Scientist: The target is the DNA-binding protein HU from Piscirickettsia: MSESKKPVGKIDLAKCLVEKEHYSSVKDATKAIDAVLDGLETSLKDGGKVSLVGFGNFEVKHRPERQGRNPSNGAPMVIKASNSVNFKVSKGLKEAVNQ

The starting design is an antibody Fv, with its heavy chain (HC) and light chain (LC) each numbered sequentially: VH: EVQLQESGPSLVKPSQTLSLTCSVTGDSFSSLISSWIRKFPGNKLEYMGYIYYTGSTYYHPSLKSRISITRDTSKNQYYLQLNSVTTEDTATYYCARDMLKYWGQGTSVTVSS VL: DIVLTQSPATLSVTPGDSVSLSCRASQSILDALHWYQQKSHESPRLLIKYASTLLSGIPSRFSGSGSGTDFTLSINSVETEDFGMYFCQQLYDSPPTFGGGTKLEIK

Predicted complex (target, then binder):
């Protein structure tokens, strides 16, 4: 049976901030995380980029409408335009996780 | 190993200022928060406040008008000053660091005429 | 302020007994609760952080559980060195607050 780790959630990140003594309470650390996530979401909704030096870059990628085929039956269909969010890790963070 | 030691008077008269020192050894202030806690007769614990490594402070709201926490990083010490004491401030006072993992031995302070 | 109510105030047991100590919060504190032991003439010692995480060097007979408002410290097969005061402390919201303590004493 392969092992998998439970992913670290927002509350777990808040506890990490308290353990590092950046905040003295879980509630305040959680509010700080929420404020950062709100700023990220707002900046990205406008199709922008968010560059965090030493960590990475978030970028919204536009995928224009195009012609394709229904994978179930092969019939022609229109693939609607969409947006996605990509993350490109910085050199520093990439090196940190490979130590 | 981190060690903390409280020092100061064991007896203070009402209306005077209580002044305590926490001396830290084995630590170059790598912990970011330096705290004061007290234990009243009857074993009740109260978190009094802290000083952050930047010099910013947090004080328990009930003490905010009369408490001051300061530090001297060159001496590896931090301080508690509690103004206008009453007999209800009689307690054992502790300094603590690293999310209250490290505690001093405590110093007993009596406020009495 | 978040009030922590510990019960019972005193537990009298014989070495070898297993016990549970209760801490109840006046509102949800998620799992942001620490447990401390304080023996006579000593400073408090952190045993468990975040309700259930045992600190390094603490015997495995100690365990913690709970979240929200109801928390339990359990000691499986109490040893003579375990007698003393036990305090819970919340770090969910400011000011940090402590419970009134439970005294574990020999019967």
């Amino acid at each position: 049976m392969s092992e998998s780790k439970k992913p670290v959630g927002k509350i777990d990140l808040a506890k990490c901030l308290v353990e590092k003594e950046h905040y003295s309470s879980v509630k305040d650390a959680t509010k700080a995380i929420d404020a950062v996530l709100d700023g990220l979401e707002t900046s990205l909704k406008d199709g922008g980029k968010v560059s965090l030096v030493g960590f990475g870059n978030f970028e919204v990628k536009h995928r224009p409408e195009r012609q394709g085929r229904n994978p179930s039956n092969g019939a022609p269909m229109v693939i609607k335009a969409s947006n996605s969010v990509n993350f490109k890790v910085s050199k520093g963070l990439k090196e940190a996780v490979n130590q | 190993e981190v060690q903390l030691q409280e020092s100061g008077p064991s007896l203070v008269k009402p209306s005077q200022t209580l002044s305590l020192t926490c001396s830290v050894t084995g630590d170059s202030f790598s912990s970011l928060i330096s705290s004061w806690i007290r234990k009243f007769p009857g074993n009740k614990l109260e978190y009094m406040g802290y000083i952050y490594y930047t010099g910013s402070t947090y004080y328990h709201p009930s003490l905010k008008s009369r408490i001051s926490i300061t530090r001297d990083t060159s001496k590896n010490q931090y301080y508690l000053q509690l103004n206008s004491v009453t007999t209800e401030d009689t307690a054992t006072y502790y300094c603590a660091r690293d999310m209250l993992k490290y505690w001093g031995q405590g110093t007993s302070v009596t406020v009495s005429s | 302020d978040i009030v922590l109510t510990q019960s019972p105030a005193t537990l009298s047991v014989t070495p070898g007994d297993s016990v549970s100590l209760s801490c109840r919060a006046s509102q949800s504190i998620l799992d942001a609760l620490h447990w401390y032991q304080q023996k006579s003439h000593e400073s408090p010692r952190l045993l468990i952080k975040y309700a259930s995480t045992l600190l390094s060097g603490i015997p495995s007979r100690f365990s913690g559980s709970g979240s929200g408002t109801d928390f339990t410290l359990s000691i499986n097969s109490v040893e003579t060195e375990d007698f003393g005061m036990y305090f819970c402390q919340q770090l969910y919201d400011s000011p940090p607050t402590f419970g009134g303590g439970t005294k574990l004493e020999i019967k």

How does it sit?

Colleague: It covers two helical stretches of the target and the loop between them, E21 to S25. The HC gathers around target E21 and S24. The LC meets I11, K15 and E19 on one helix, and V26 and K27 on the other. All structures and binding effects here are computed from modelled interfaces, not measured.

Scientist: What happens with HC Y52H and LC L91N/S94K?

Colleague: This variant is a better predicted binder and becomes the working design. In CDR-L3, S94 only grazes the target, whereas lysine forms a salt bridge with target D28. LC N91 keeps the backbone hydrogen bond to target V26, and H52 in CDR-H2 still bonds to target E21's backbone. The new charge pair is a plausible cause, though the mutations come together.

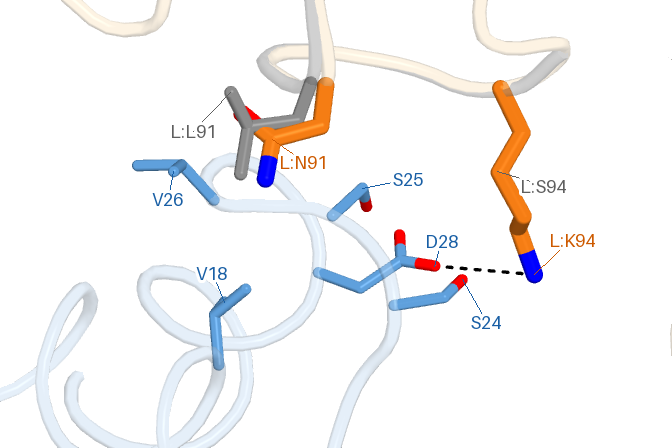
LC L91N/S94K near target S24, V26 and D28, with old side chains gray, new ones orange and target residues blue. Only one of the repeated predictions is pictured each time, with dashes for its possible hydrogen bonds; the description keeps to bonds found in a majority of the models.

Scientist: And HC Y50L with LC Y50D?

Colleague: Predicted affinity is lower. HC Y50 lies against target S24 and hydrogen-bonds to it, but leucine hardly reaches. In CDR-L2, aspartate gives up tyrosine's packing on target K15 and E19 and puts a negative charge beside E19, which probably repels it.

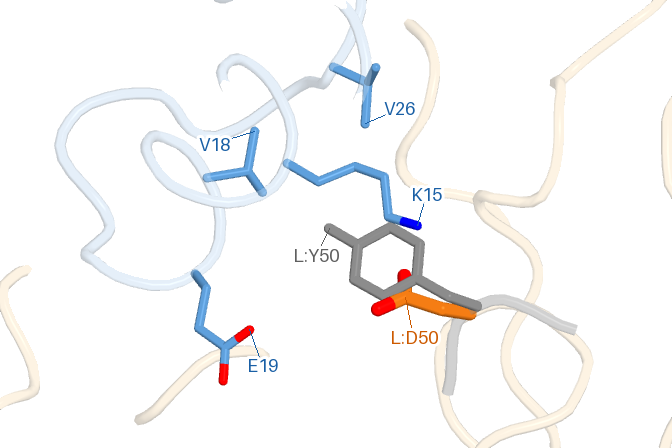
LC Y50D with target K15, V18 and E19.

Scientist: What about LC L30Y/Y92H?

Colleague: That gives a poorer predicted binder. In CDR-L1, leucine rests on target I11, while tyrosine finds no stable contact. H92 in CDR-L3 keeps the backbone bonds to target V26 and K27 but stops packing against V26. Both mutations seem to sacrifice hydrophobic contact.

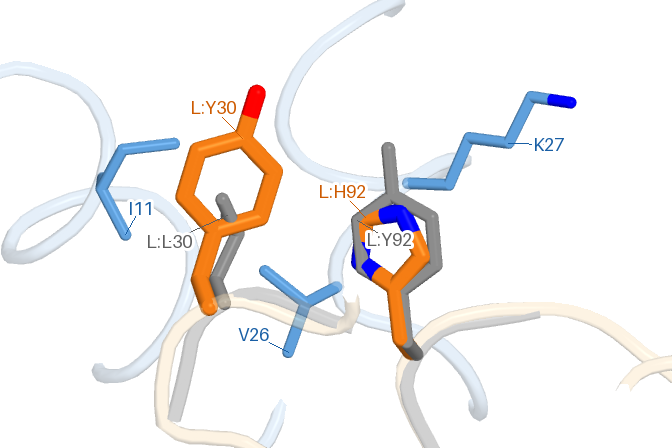
LC L30Y/Y92H with target I11, V26 and K27.

Scientist: How does HC I33R with LC Y50M fare?

Colleague: Predicted affinity is much lower. Like isoleucine, the CDR-H1 arginine packs against target E21 and S24, and it bonds to the backbone at E21 and Y23. However, HC Y50 and H52 lose their hydrogen bonds to S24 and E21, so it may crowd its neighbours. LC M50 keeps contact with target K15 but not E19.

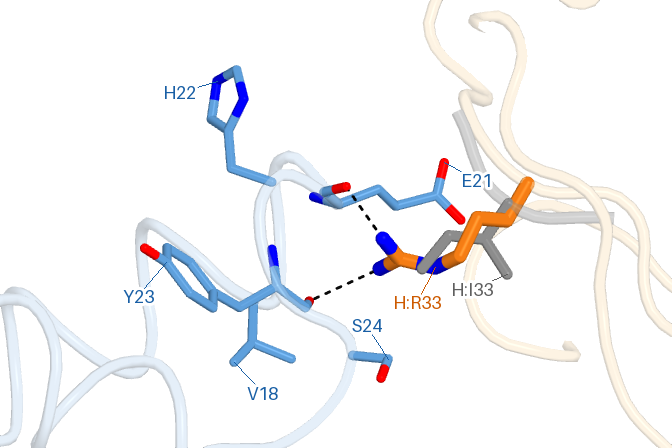
HC I33R with target E21, Y23 and S24.

Scientist: Suppose we take HC I33V/Y50R with LC N91R?

Colleague: The result is a far poorer predicted binder. The shorter valine touches target E21 but loses its backbone bond there and its contact with S24. HC R50 makes no lasting contact, so neither position holds S24, a likely cost. LC R91 simply keeps the backbone bond to target V26.

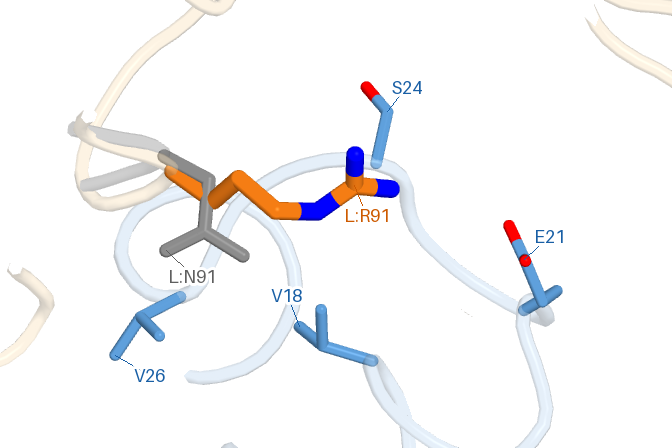
LC N91R with target V18, S24 and V26.

Scientist: What does LC N91L/Y92F/D93Y do?

Colleague: It makes predicted affinity lower. L91 preserves the backbone bond to target V26. F92 still packs against V26 and K27 but loses its own backbone bond to V26. Y93 touches target K27 without aspartate's salt bridge, a loss that may outweigh removing a negative charge near target D28.

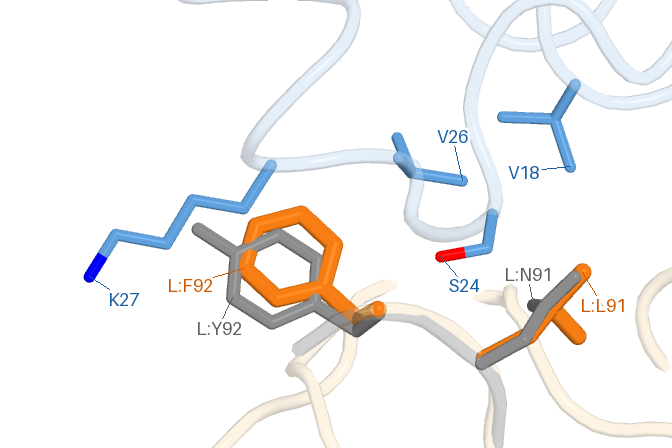
LC N91L/Y92F with target V26 and K27.

Scientist: And HC I33R with LC D31W/N91H?

Colleague: This is a much poorer predicted binder. No reliable pose emerges, so the new contacts cannot explain it. Tryptophan cannot reproduce the salt bridge between LC D31 and target K15, but any of the mutations could be responsible.

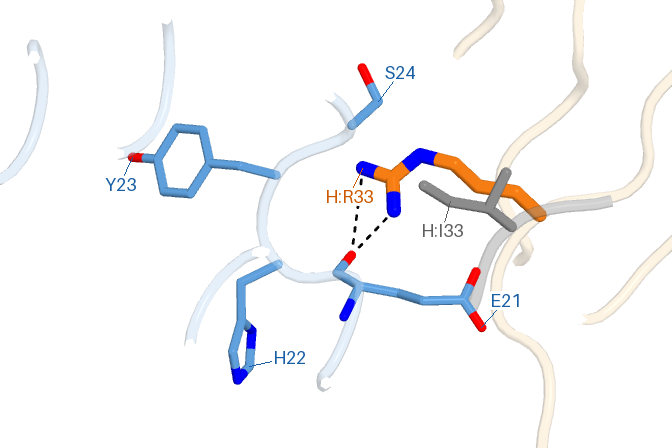
HC I33R with target E21, H22, Y23 and S24.

Scientist: How about HC L32N/I33N?

Colleague: Predicted affinity comes out lower. Both CDR-H1 asparagines hydrogen-bond to target E21, but N32 loses leucine's packing there and N33 loses isoleucine's contact with S24. Small polar side chains apparently cover this loop less well.

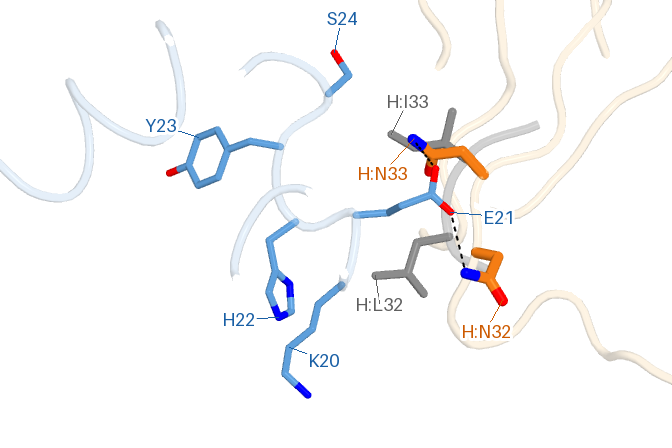
HC L32N/I33N with target E21 and S24.

Scientist: What comes of HC Y50S with LC D93Q?

Colleague: It is a poorer predicted binder. Serine has a hydroxyl but appears too short to hold target S24 as tyrosine does. LC Q93 still lies against target K27, but trades the salt bridge for a probably weaker neutral hydrogen bond.

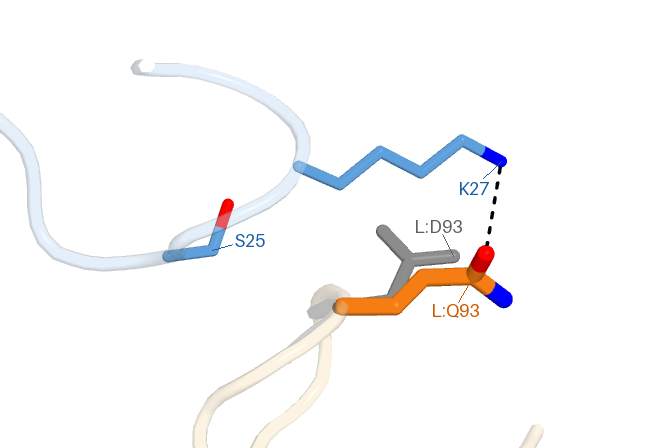
LC D93Q with target S25 and K27.

Scientist: And HC L32R/D98R?

Colleague: Predicted affinity is higher, and this becomes the working design. HC R32 replaces leucine's packing and backbone bond at target E21 with a salt bridge, and also bonds to the backbone of E19. In CDR-H3, D98 places a negative charge near E21, whereas R98 only brushes it. Added attraction and relieved repulsion could both contribute.

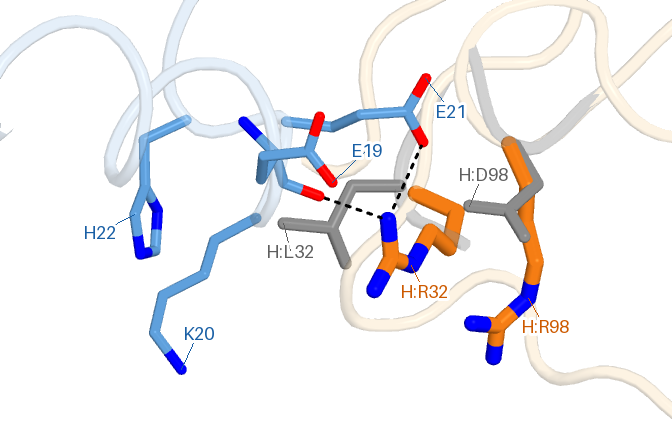
HC L32R/D98R with target E19 and E21.

Scientist: What about HC I33E/Y50K with LC Y92K?

Colleague: Here predicted affinity is far lower. HC E33 brings negative charge beside target E21 and loses contact with S24. HC K50 hydrogen-bonds to S24 without the ring's packing. LC K92 loses packing on target K27 and the backbone bond to V26. Repulsion and thinner packing probably add up.

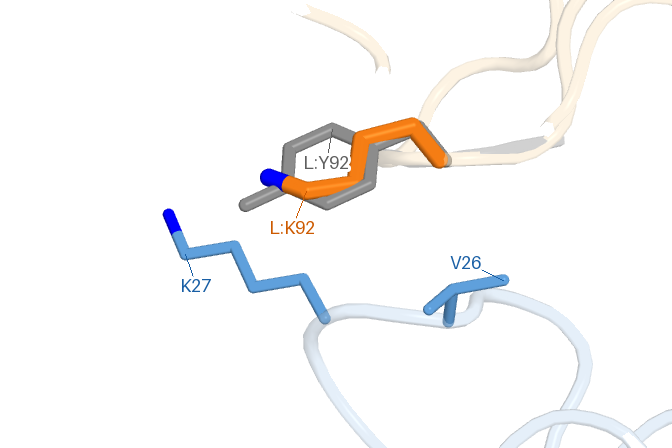
LC Y92K with target V26 and K27.

Scientist: What if we restore starting residues with HC R32L/H52Y?

Colleague: We get a poorer predicted binder. Leucine packs against target E21 again, but the salt bridge and the bond to E19 disappear. In the working design, HC H52 bonds to the backbone of target E21 and H22, while tyrosine reaches only E21. HC Y53 also lets go of H22. This suggests that R32, H52 or both help, even with HC R98 present.

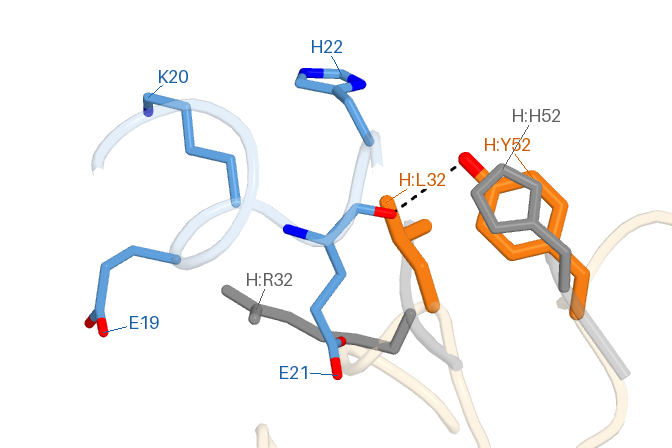
HC R32L/H52Y with target E19, E21 and H22.

Scientist: How does HC R32E with LC Y92E/K94N compare?

Colleague: Its predicted affinity is much lower. HC E32 scarcely meets target E21, whose charge it now shares. LC N94 bonds to target S24 instead of pairing with D28. LC E92 retains the backbone bonds but no longer packs against V26 or K27. Losing charge pairs and aromatic packing together likely explains the drop.

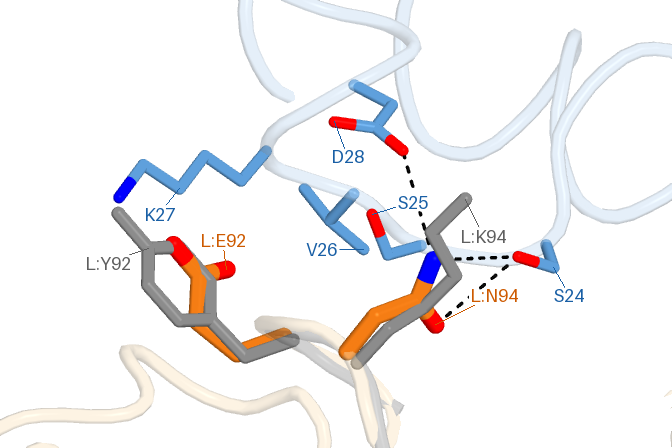
LC Y92E/K94N with target S24, V26, K27 and D28.

Scientist: And HC I33V/Y53L?

Colleague: The variant is a poorer predicted binder. Valine keeps the contacts with target E21 but again misses S24. Y53 in CDR-H2 packs against and hydrogen-bonds to target H22, while leucine merely skims E21. Both smaller side chains seem to leave the loop less covered.

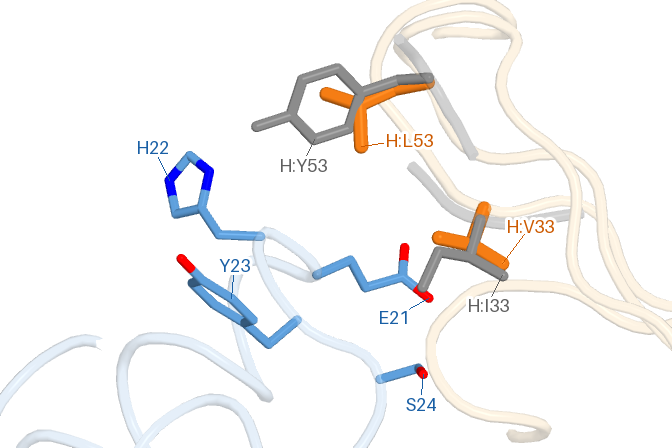
HC I33V/Y53L with target E21, H22 and S24.

Scientist: What about HC I33F with LC Y92R?

Colleague: Predicted affinity is lower. Phenylalanine spreads along target E21 to S24, touching more than isoleucine does. Yet HC R32, Y50 and H52 lose hydrogen bonds to E19, S24 and H22 respectively, perhaps displaced by the ring. LC R92 keeps the packing but loses the backbone bond to target V26.

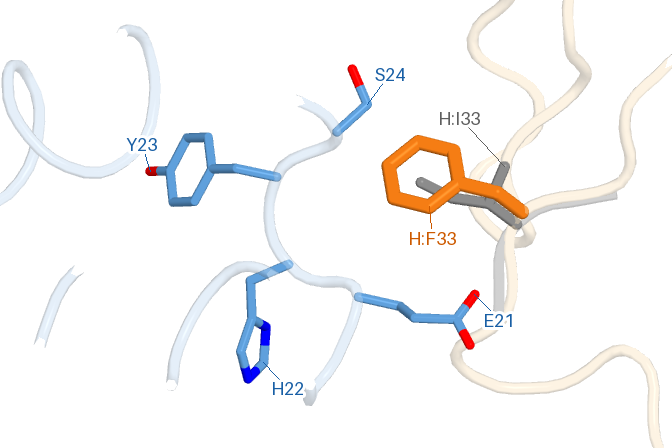
HC I33F with target E21, H22, Y23 and S24.

Scientist: Which design comes out best overall?

Colleague: The one carrying HC L32R/Y52H/D98R and LC L91N/S94K. It is a far better predicted binder than the start, with a moderately confident modelled interface. Its sequence is: VH: EVQLQESGPSLVKPSQTLSLTCSVTGDSFSSRISSWIRKFPGNKLEYMGYIHYTGSTYYHPSLKSRISITRDTSKNQYYLQLNSVTTEDTATYYCARRMLKYWGQGTSVTVSS VL: DIVLTQSPATLSVTPGDSVSLSCRASQSILDALHWYQQKSHESPRLLIKYASTLLSGIPSRFSGSGSGTDFTLSINSVETEDFGMYFCQQNYDKPPTFGGGTKLEIK

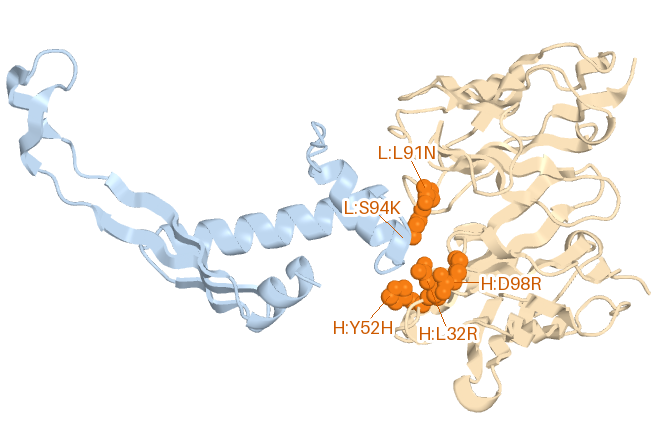
The final complex, with the target pale blue, the binder pale orange and side chains that differ from the start as orange spheres.

Scientist: So what does this target want from a binder?

Colleague: The predictions favor complementary charges: HC R32 against target E21, and LC D31, K49, D93 and K94 against target K15, E19, K27 and D28 respectively. Around the target loop, they favor a medium-sized hydrophobic residue at HC I33, hydrogen-bonding rings at HC Y50, H52 and Y53, and HC M99 against V18, E19 and E21. On the helices, they favor LC L30 on target I11, LC Y50 on K15, and LC Y92 on V26 and K27, with backbone bonds from LC N91 and Y92.

They disfavor acidic side chains near target E19 or E21, bulky residues at HC position 33, and giving up contact with target S24. Because the mutations come in groups, each single-position preference remains an inference.